Recognition of a peptidylprolyl isomerase by a nanobody

The target was a peptidylprolyl isomerase from an opisthokont, a member of the class of enzymes that interconvert cis and trans peptide bonds preceding proline.

Target sequence: MRFFTLFSVALTSLLSTSALAAEEVKPNGLKIEVTHEVKCNRPTKNGDNIEMHYSGYLLDGTKFDASYDRGSPLTFKLGTGRVIKGWDQGLQDMCIGEKRKLTIPPSLAYGQRAVGPIPAGSTLVFDTELVAISGVPKEDL

The binder was a nanobody of 115 residues, with this starting sequence: QVQLQESGGGLVQAGGSLRLSCAASGSFGFLSFGTWYRQAPGKQREWVATMSPSGITFYASSVEGRFTLSRDNAKNTVYLQMNSLKPEDTAVYYCNLLVGGEEYWGQGTQVTVSS

Modelled complex:
């Protein structure tokens, strides 16, 4: 009886790891942190034309790009290689109004290529917000 | 396949101005980093200026305050306005477009600044 109760306490430890489910680190090193959760029935999927607000940073906090400086979101077709691999992977299953922090290793970004202010081999951090999915209304859940 | 065409190079006296253009065969303006490099004879290629997808511009210290990037997304064209040119700016200027990790290069355009 007491050993089965201890097994139930071990399941409680698994529930403690589910409290970290808002942050995911994929085997390829992509880190996805949900910073503002939104529930919806129609999240993003491959082939969607989506509008994203974002701010992009080096690990030291240096900003290298931000849609807010242009005053409009970035529009692109998700999952088609129009953006870095870390975005195509990290912006899946995302609800309109949701915010995510993506920490993207160089293999899913620009690799060993320097890109203006971005040094070779850089890990990139993006704060993202899904503004819209073309043809999909925002849900009131 | 994306093709890049540079234009606007030529001979100019020191203190003069030139505007380089880099026209792309596809629509990539909001999805791309646009970069200019230059290479003088017998020297390594050096970075000149970069425009981010959002339109933030970054300049090498040697050109900051004299060179200005701009973009016309309807024409799929990036511009480099070069003012107060110096003989040290003499080089072949190369346009580079980076879209989602795919890199494209133009053939280069010669800029010669006479004293």
């Amino acid at each position: 009886m007491r050993f089965f109760t201890l097994f139930s306490v071990a399941l409680t430890s698994l529930l403690s790891t589910s409290a970290l489910a808002a942050e995911e680190v994929k085997p390829n090193g992509l880190k996805i942190e949900v910073t503002h959760e939104v529930k919806c029935n129609r999240p993003t999927k491959n082939g969607d034309n989506i509008e994203m607000h974002y701010s992009g940073y080096l690990l030291d906090g240096t900003k290298f790009d931000a849609s807010y400086d242009r005053g409009s979101p970035l529009t692109f077709k998700l999952g088609t290689g129009r953006v870095i691999k870390g975005w195509d992977q990290g912006l899946q299953d995302m609800c309109i109004g949701e915010k995510r922090k993506l920490t993207i290793p160089p293999s899913l970004a620009y690799g060993q290529r320097a890109v203006g202010p971005i040094p070779a081999g850089s890990t990139l951090v993006f704060d993202t917000e899904l503004v819209a999915i073309s043809g999909v209304p925002k849900e009131d859940l | 396949q994306v093709q890049l065409q540079e234009s606007g190079g030529g001979l100019v006296q020191a203190g003069g101005s030139l505007r380089l253009s880099c026209a792309a065969s596809g629509s990539f303006g909001f999805l791309s980093f646009g970069t200019w490099y230059r290479q003088a004879p017998g020297k390594q290629r050096e970075w000149v200026a970069t425009m981010s997808p959002s339109g933030i511009t970054f300049y090498a210290s040697s050109v900051e305050g004299r060179f200005t990037l701009s973009r016309d997304n309807a024409k799929n064209t990036v511009y480099l306005q070069m003012n107060s040119l110096k003989p040290e700016d003499t080089a072949v200027y190369y346009c580079n477009l980076l879209v989602g990790g795919e890199e494209y290069w133009g053939q280069g355009t010669q800029v010669t600044v006479s004293s």

The site on the target combined aromatic and aliphatic residues (Tyr54, Phe64, Leu74, Phe76, Val83, Tyr110, Val115, Pro117) with acidic ones (Asp65, Asp69) and basic ones (Lys63, Arg70, Arg82, Lys85, Arg113). At the start, the nanobody's CDR1 loop lay against target Arg70, Leu74 and Arg82 and also reached Phe64 and Tyr110. CDR2 gathered around target Asp65, while CDR3 met target Tyr110, Arg113 and Val115. Residues are numbered sequentially along each chain rather than by an antibody scheme.

All structures and binding outcomes described here were computed, and none was tested by experiment. Every substitution was made in the nanobody, and each mutant was built from and compared with the best design so far, called the current lead.

Mutant 1. The substitutions were Ser54Gly and Ile56Arg in CDR2 and Gly100Ala in CDR3. Ser54 had hydrogen-bonded to target Asp65 and Ala66, Ile56 had rested on target Asp65 and Asp69, and Gly100 had only grazed the target loop from Gly81 to Ile84. Introduced into the starting design, the set produced a predicted gain in binding, and this mutant became the current lead. Gly54 kept a backbone hydrogen bond to target Asp65 and made another to the backbone of target Arg70. Arg56 formed a salt bridge with target Asp69 and lay against Phe64 and the like-charged Lys63, while Ala100 settled on target Val83. The charge pairing and the added nonpolar contact were plausible contributors, although their effects could not be separated.

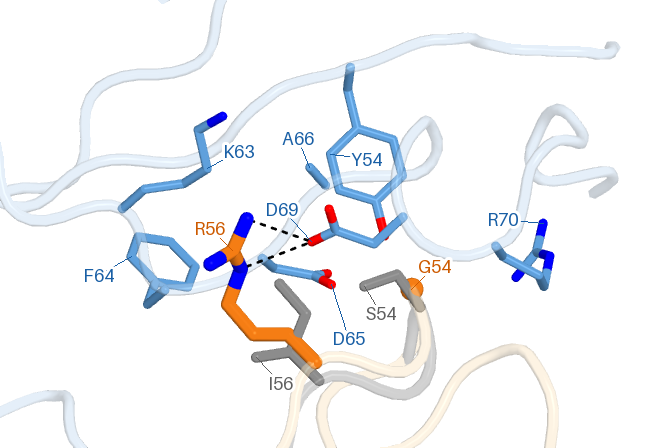
Ser54Gly and Ile56Arg near target Asp65, Ala66, Asp69 and Arg70, with old side chains in gray, new ones in orange and target residues in blue. These views use one predicted model apiece and draw its polar contacts as dashes; a bond that most other predictions lack is treated as absent in the text.

Mutant 2. Gly29Asp in CDR1 was combined with Pro53Arg in CDR2 and Val99Ile in CDR3. Gly29 had made no lasting contact, Pro53 had rested on target Asp65 with its backbone hydrogen-bonded to Arg70, and Val99 had brushed target Arg82. The variant was predicted to bind far less avidly than the current lead and was discarded. Arg53 lay on target Leu74 without the proline's contacts, neither Asp29 nor Ile99 engaged the target steadily, and the binder's Arg56 left target Phe64. CDR2 appeared to have been disturbed, but the responsible substitution could not be identified from this mutant.

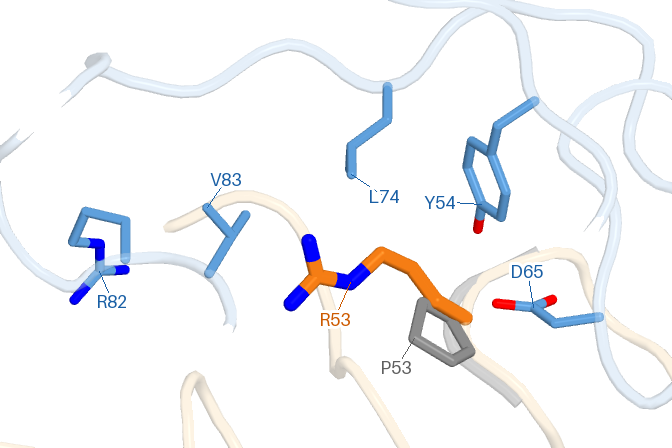
Pro53Arg with target Tyr54, Asp65, Leu74, Arg82 and Val83.

Mutant 3. Val99Ile was made alone, at the CDR3 position that had brushed target Arg82. Engineered into the current lead, it preserved predicted binding and was not retained. Isoleucine touched target Arg82 as lightly as valine had, so the extra carbon apparently found nothing to fill. This substitution was therefore unlikely to explain the loss in mutant 2 by itself.

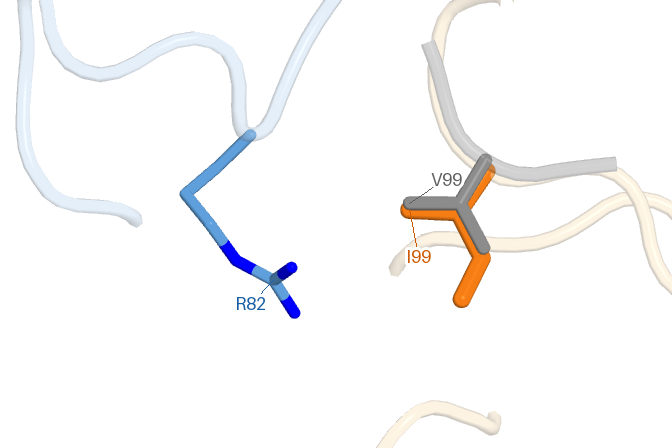
Val99Ile beside target Arg82.

Mutant 4. Gly101Asp altered a CDR3 residue that, in the current lead, made only glancing contact with target Arg113. The substitution produced a gain in predicted binding and was carried forward in the new lead. Asp101 approached target Lys85 and Arg113 without forming a steady salt bridge. Such slight contacts did not fully explain the gain, though a carboxylate near these basic side chains may have supplied attraction at a distance.

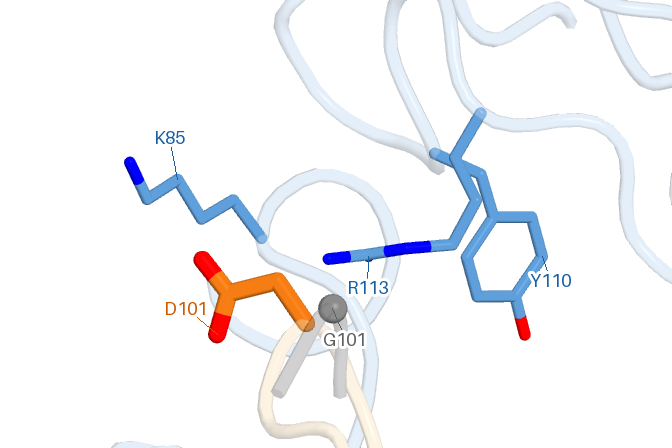
Gly101Asp with target Lys85, Tyr110 and Arg113.

Mutant 5. Phe28Tyr in CDR1 accompanied Gly54Asn and Gly55Lys in CDR2. Phe28 had skimmed target Arg82 and Gly55 target Asp65, while the backbone of Gly54 had bonded to target Asp65 and Arg70. This variant was expected to bind much less avidly than the current lead, which was kept. Tyr28 remained peripheral. Asn54 retained backbone bonds and added hydrogen bonds to target Tyr54 and Asp65, and Lys55 lay against target Arg70. Elsewhere, the binder's Pro53 lost its bond to target Arg70, and its Phe33 left target Ile118. Crowding of the CDR2 turn, or placing a lysine beside an arginine, may have outweighed the added hydrogen bonds.

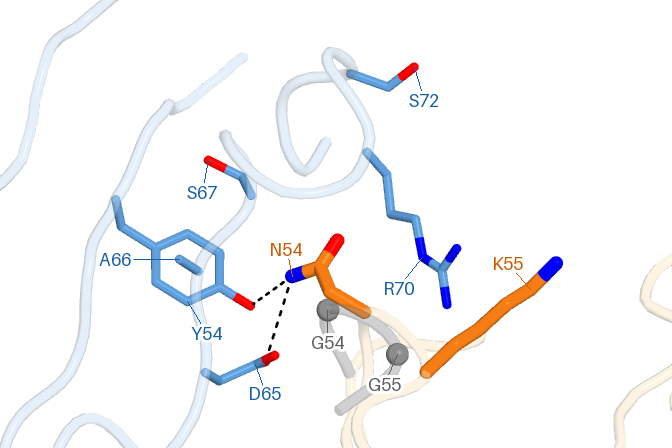
Gly54Asn and Gly55Lys near target Tyr54, Asp65, Ala66 and Arg70.

Mutant 6. The substitutions were Leu31Glu in CDR1 and Gly54Ile and Arg56Gln in CDR2. Leu31 had lain against target Leu74 and Arg82, Gly54 had bonded through its backbone to target Asp65 and Arg70, and Arg56 had paired with target Asp69. Together they greatly loosened predicted binding and were rejected. The complex could not be modelled reliably, so no new contacts could be assigned. A charge in place of a nonpolar contact, a branched residue in the turn and the removal of a salt bridge were all possible causes.

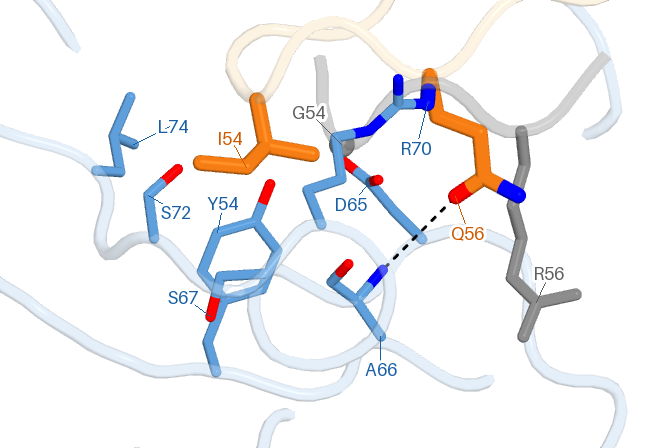
Gly54Ile and Arg56Gln with target Tyr54, Asp65, Ala66 and Arg70.

Mutant 7. Leu98Tyr replaced the CDR3 leucine that nestled against target Tyr110, Arg113 and Val115. Introduced into the current lead, it produced a loss in predicted binding and was dropped. Tyr98 touched the same residues and added a hydrogen bond to target Arg113, so the contacts alone did not account for the loss. The larger, rigid ring may have fitted this surface less well than leucine.

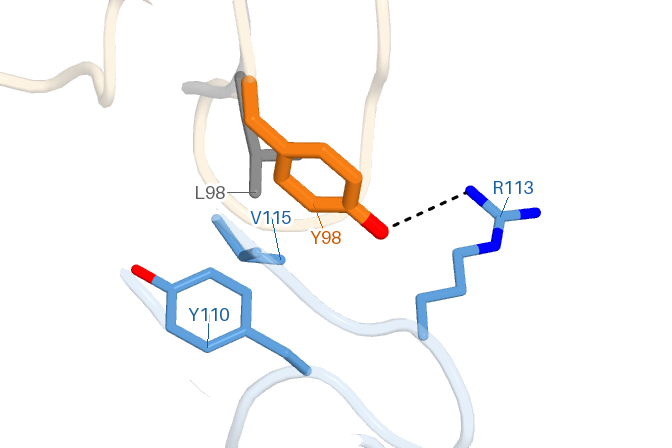
Leu98Tyr against target Tyr110, Arg113 and Val115.

Mutant 8. Phe58Tyr added a hydroxyl to the CDR2 ring that rested on target Phe64 and Pro117. The variant was predicted to bind about as well as the current lead and was not adopted. Tyr58 kept both contacts and hydrogen-bonded to the backbone of target Phe64. The binder's Arg56 also reached target Asp65, and the backbone of its Asp101 bonded to target Arg113. The hydroxyl's new bond may merely have repaid the cost of shedding water.

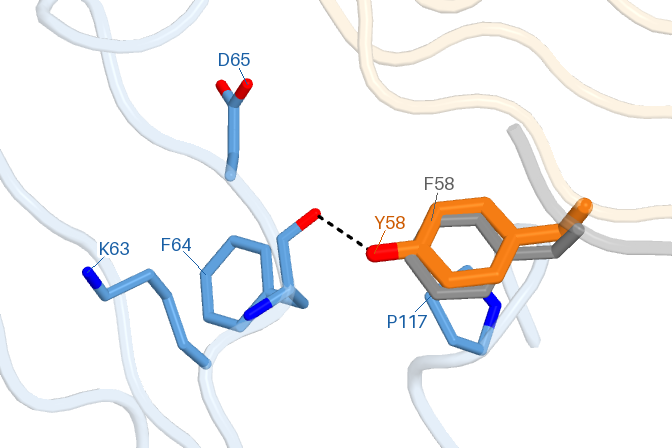
Phe58Tyr with target Lys63, Phe64, Asp65 and Pro117.

Mutant 9. Ser52Lys changed a CDR2 serine that sat against target Asp65 and hydrogen-bonded to it. Engineered into the current lead, the substitution severely loosened predicted binding and was set aside. No dependable binding arrangement emerged. Although lysine complements aspartate in charge, its long side chain probably could not fit where a short hydroxyl had met the carboxylate.

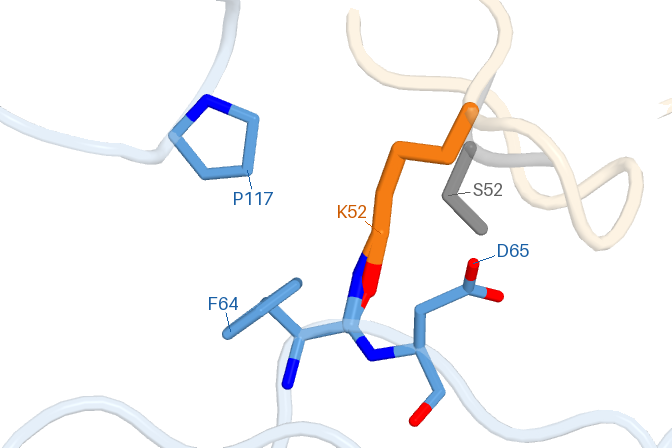
Ser52Lys with target Phe64, Asp65 and Pro117.

Mutant 10. Ser27Val and Phe33Leu in CDR1 were joined by Arg56Asn in CDR2. Ser27 had grazed target Arg82, Phe33 had spanned target Phe64, Tyr110, Val115 and Ile118, and Arg56 had touched target Lys63 and paired with Asp69. The combination produced a large predicted loss in binding, and the lead was unchanged. Val27 had no steady partner, Leu33 reached only target Tyr110 and Val115, and Asn56 rested on target Asp65. The binder's Phe30 and Pro53 lost their packing against target Arg70 and Asp65, respectively, although its Asp101 gained a salt bridge to target Lys85. Losing the ring against target Phe64 and the pairing with Asp69 could each have contributed.

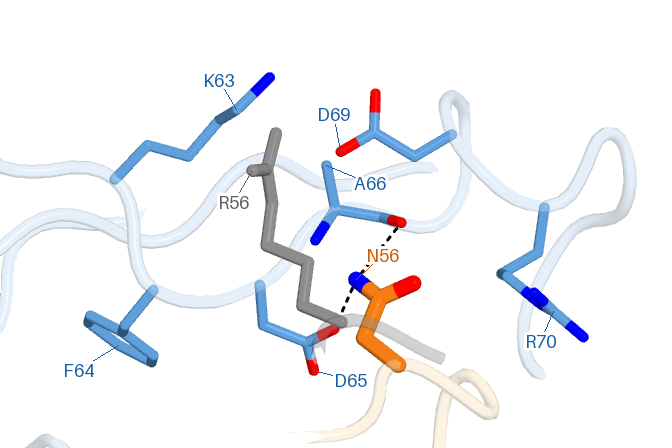
Arg56Asn near target Lys63, Asp65 and Asp69.

Mutant 11. Phe28Trp and Phe30Ile in CDR1 were combined with Ala100Ile in CDR3. Phe28 had lightly touched target Arg82, Phe30 had lain on target Arg70, and Ala100 had met target Val83. The variant was expected to bind far less avidly than the current lead and was not pursued. Trp28 made no lasting contact, Ile30 lay on target Leu74 instead of Arg70, and Ile100 touched target Arg82 as well as Val83. An aromatic face can interact favorably with arginine, so removing the Phe30 ring was one plausible cause, as was the added bulk at the other positions.

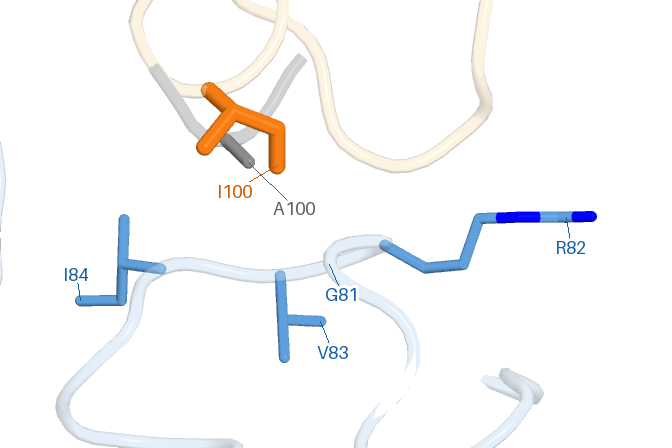
Ala100Ile beside target Gly81, Arg82, Val83 and Ile84.

Mutant 12. Gly54Ser restored the starting residue where the glycine backbone had bonded to target Asp65 and Arg70. The reversion preserved predicted binding, and the lead kept its glycine. Ser54 regained its side-chain hydrogen bond to target Asp65 and its contacts with Ala66, but the backbone bonds from binder positions 53 and 54 to target Arg70 disappeared, and the binder's Leu31 left target Arg82. These exchanges seemed to balance, suggesting that the gain in mutant 1 owed more to Arg56, Ala100 or both.

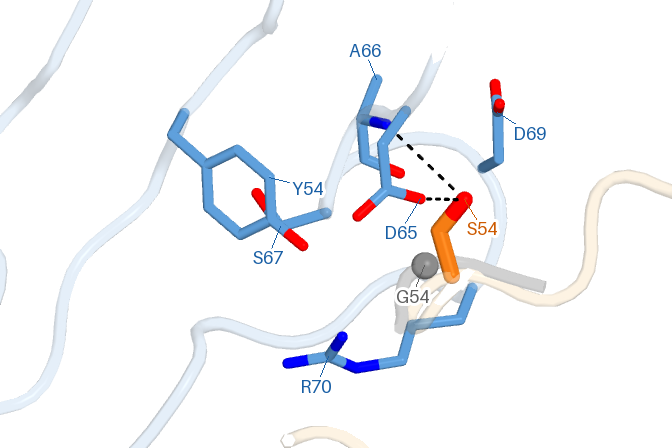
Gly54Ser with target Asp65, Ala66, Asp69 and Arg70.

Mutant 13. Gly54Arg placed a long, charged side chain at the same position, beside target Asp65 and Arg70. Introduced into the current lead, it produced a large loss in predicted binding and was discarded. Arg54 spread across target Tyr54, Asp65, Ala66 and Ser67 and hydrogen-bonded to Ser72. However, binder residues 30, 53 and 54 all lost their hold on target Arg70, and Pro53 no longer rested on target Asp65. The bulky side chain apparently made its contacts at its neighbors' expense, in keeping with the poor predictions for the mutants carrying asparagine or isoleucine here.

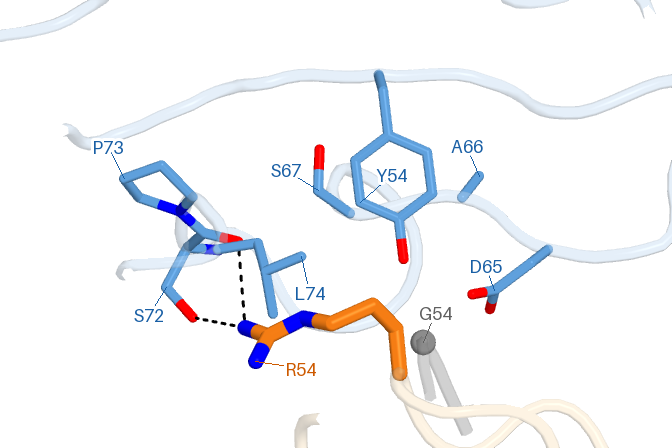
Gly54Arg among target Tyr54, Asp65, Ala66, Ser67 and Ser72.

Mutant 14. Pro53Arg was made alone, replacing the CDR2 proline that rested on target Asp65 and bonded through its backbone to Arg70. The variant was predicted to bind more avidly than the current lead and took its place. Arg53 lay against target Tyr54, formed a salt bridge with Asp65 and made backbone hydrogen bonds to Asp65 and Arg70. The binder's Phe33 gave up target Tyr110 and Ile118 for Asp65, and the backbone of its Asp101 bonded to target Arg113. Arginine probably helped by supplying both a positive charge and the backbone NH that proline lacks. It had sat differently in mutant 2, whose loss now pointed to Gly29Asp or to the surrounding combination of residues.

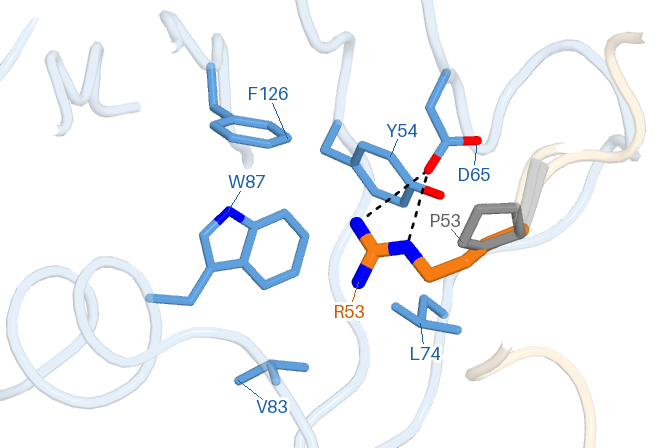
Pro53Arg with target Tyr54, Asp65, Leu74, Val83, Trp87 and Phe126.

Mutant 15. Phe30Lys, Gly54Met and Leu98Met changed a residue in each CDR. Phe30 had lain on target Arg70, Gly54 had bonded to target Asp65 and Arg70, and Leu98 had contacted target Tyr110, Arg113 and Val115. Engineered into the current lead, the substitutions greatly loosened predicted binding and were rejected. The mutant could not be placed on the target with confidence. Repulsion between Lys30 and target Arg70 and excess bulk at binder position 54 were reasonable suspects, but neither was isolated.

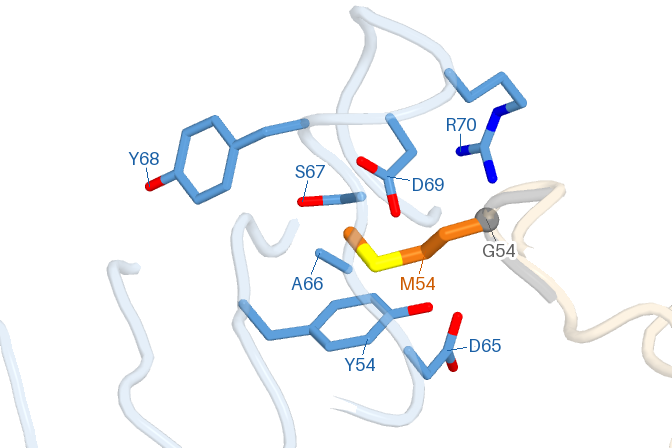
Gly54Met near target Tyr54, Asp65, Ala66 and Arg70, with the mutant laid onto the earlier design's pose.

Mutant 16. The substitutions were Leu31His in CDR1, Phe58Asn in CDR2 and Leu98Ser in CDR3. Leu31 had packed against target Leu74, Phe76 and Arg82, Phe58 against target Phe64 and Pro117, and Leu98 against target Tyr110, Arg113 and Val115. The set produced a large predicted loss in binding and was not kept. His31 found no steady partner, Asn58 retained only target Pro117, and Ser98 touched target Val115 and hydrogen-bonded to Arg113. The binder's Phe33 recovered target Tyr110 and Ile118, but its Phe30 left target Arg70, and the backbone bonds from Arg53 to target Asp65 and from Asp101 to target Arg113 were lost. The polar replacements probably left too much nonpolar target surface uncovered.

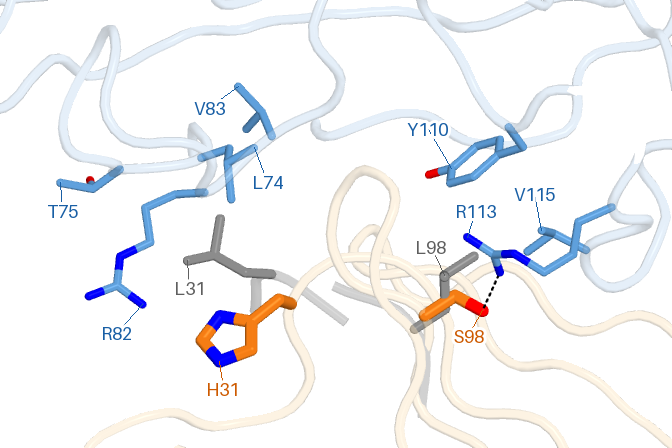
Leu31His and Leu98Ser with target Leu74, Arg82, Tyr110, Arg113 and Val115.

Mutant 17. Leu31Pro replaced the CDR1 leucine that lay against target Leu74, Phe76 and Arg82. The variant was expected to bind much less avidly than the current lead, which was retained. Pro31 reached only target Leu74, the binder's Phe30 left target Arg70, and its Arg53 lost the backbone bond to target Asp65. Proline is nonpolar but short and restrictive, so it probably covered less of the patch and altered the course of the loop.

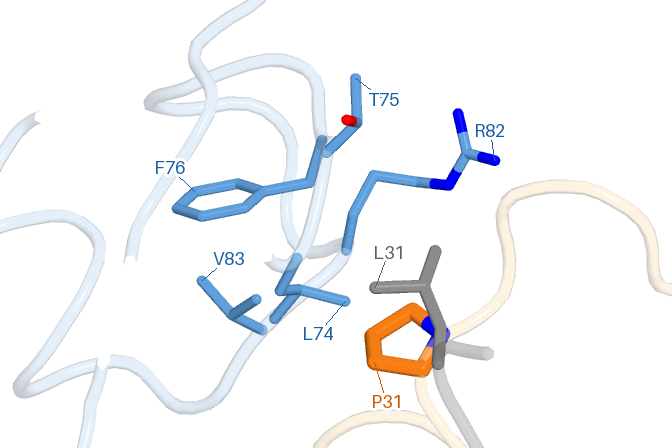
Leu31Pro with target Leu74, Phe76, Arg82 and Val83.

The best design overall was mutant 14, which carried Pro53Arg, Ser54Gly, Ile56Arg, Gly100Ala and Gly101Asp. Its interface was modelled with confidence, and it was predicted to bind far better than the starting nanobody.

Final sequence: QVQLQESGGGLVQAGGSLRLSCAASGSFGFLSFGTWYRQAPGKQREWVATMSRGGRTFYASSVEGRFTLSRDNAKNTVYLQMNSLKPEDTAVYYCNLLVADEEYWGQGTQVTVSS

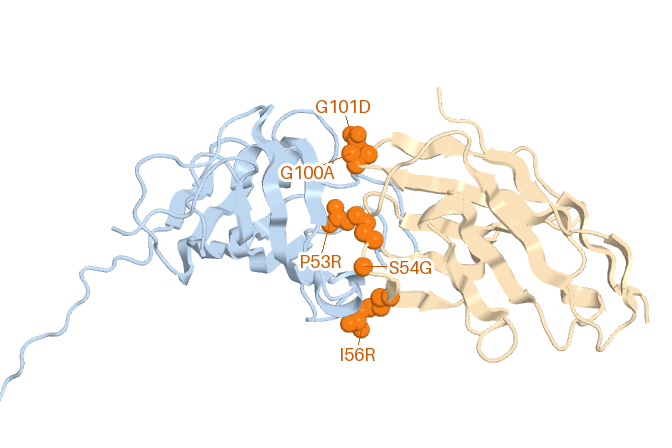
The whole final complex, with the target in pale blue, the binder in pale orange and the side chains that differ from the start as orange spheres.

On this target, the predictions favored a CDR2 that complemented the acidic residues at specific positions. Target Asp65 was best met by a small hydrogen-bonding serine at binder position 52, an arginine at 53, and a glycine or serine at 54. An arginine at binder position 56 paired with target Asp69, although its benefit was never isolated. On the basic side of the site, the predictions favored aspartate at binder position 101, near target Lys85 and Arg113, alongside the unvaried Glu103, which formed a salt bridge with target Arg113.

Around these charges, the favored designs kept well-fitted hydrophobic side chains. The binder's Phe30 lay on target Arg70, Leu31 on target Leu74 and Phe76, Phe33 on target Phe64 and Val115, Leu98 on target Tyr110 and Val115, and Ala100 on target Val83. Either phenylalanine or tyrosine served at binder position 58, against target Phe64 and Pro117. The evidence for binder positions 30, 33 and 100 came only from combined substitutions.

The predictions disfavored lysine at binder position 52, residues larger than serine at 54, proline at 31, tyrosine at 98, and combinations that made the hydrophobic contacts polar. Added hydrogen bonds were not enough in themselves, and a positive charge near target Asp65 was favored only where it appeared to fit without pulling its neighbors away from target Arg70.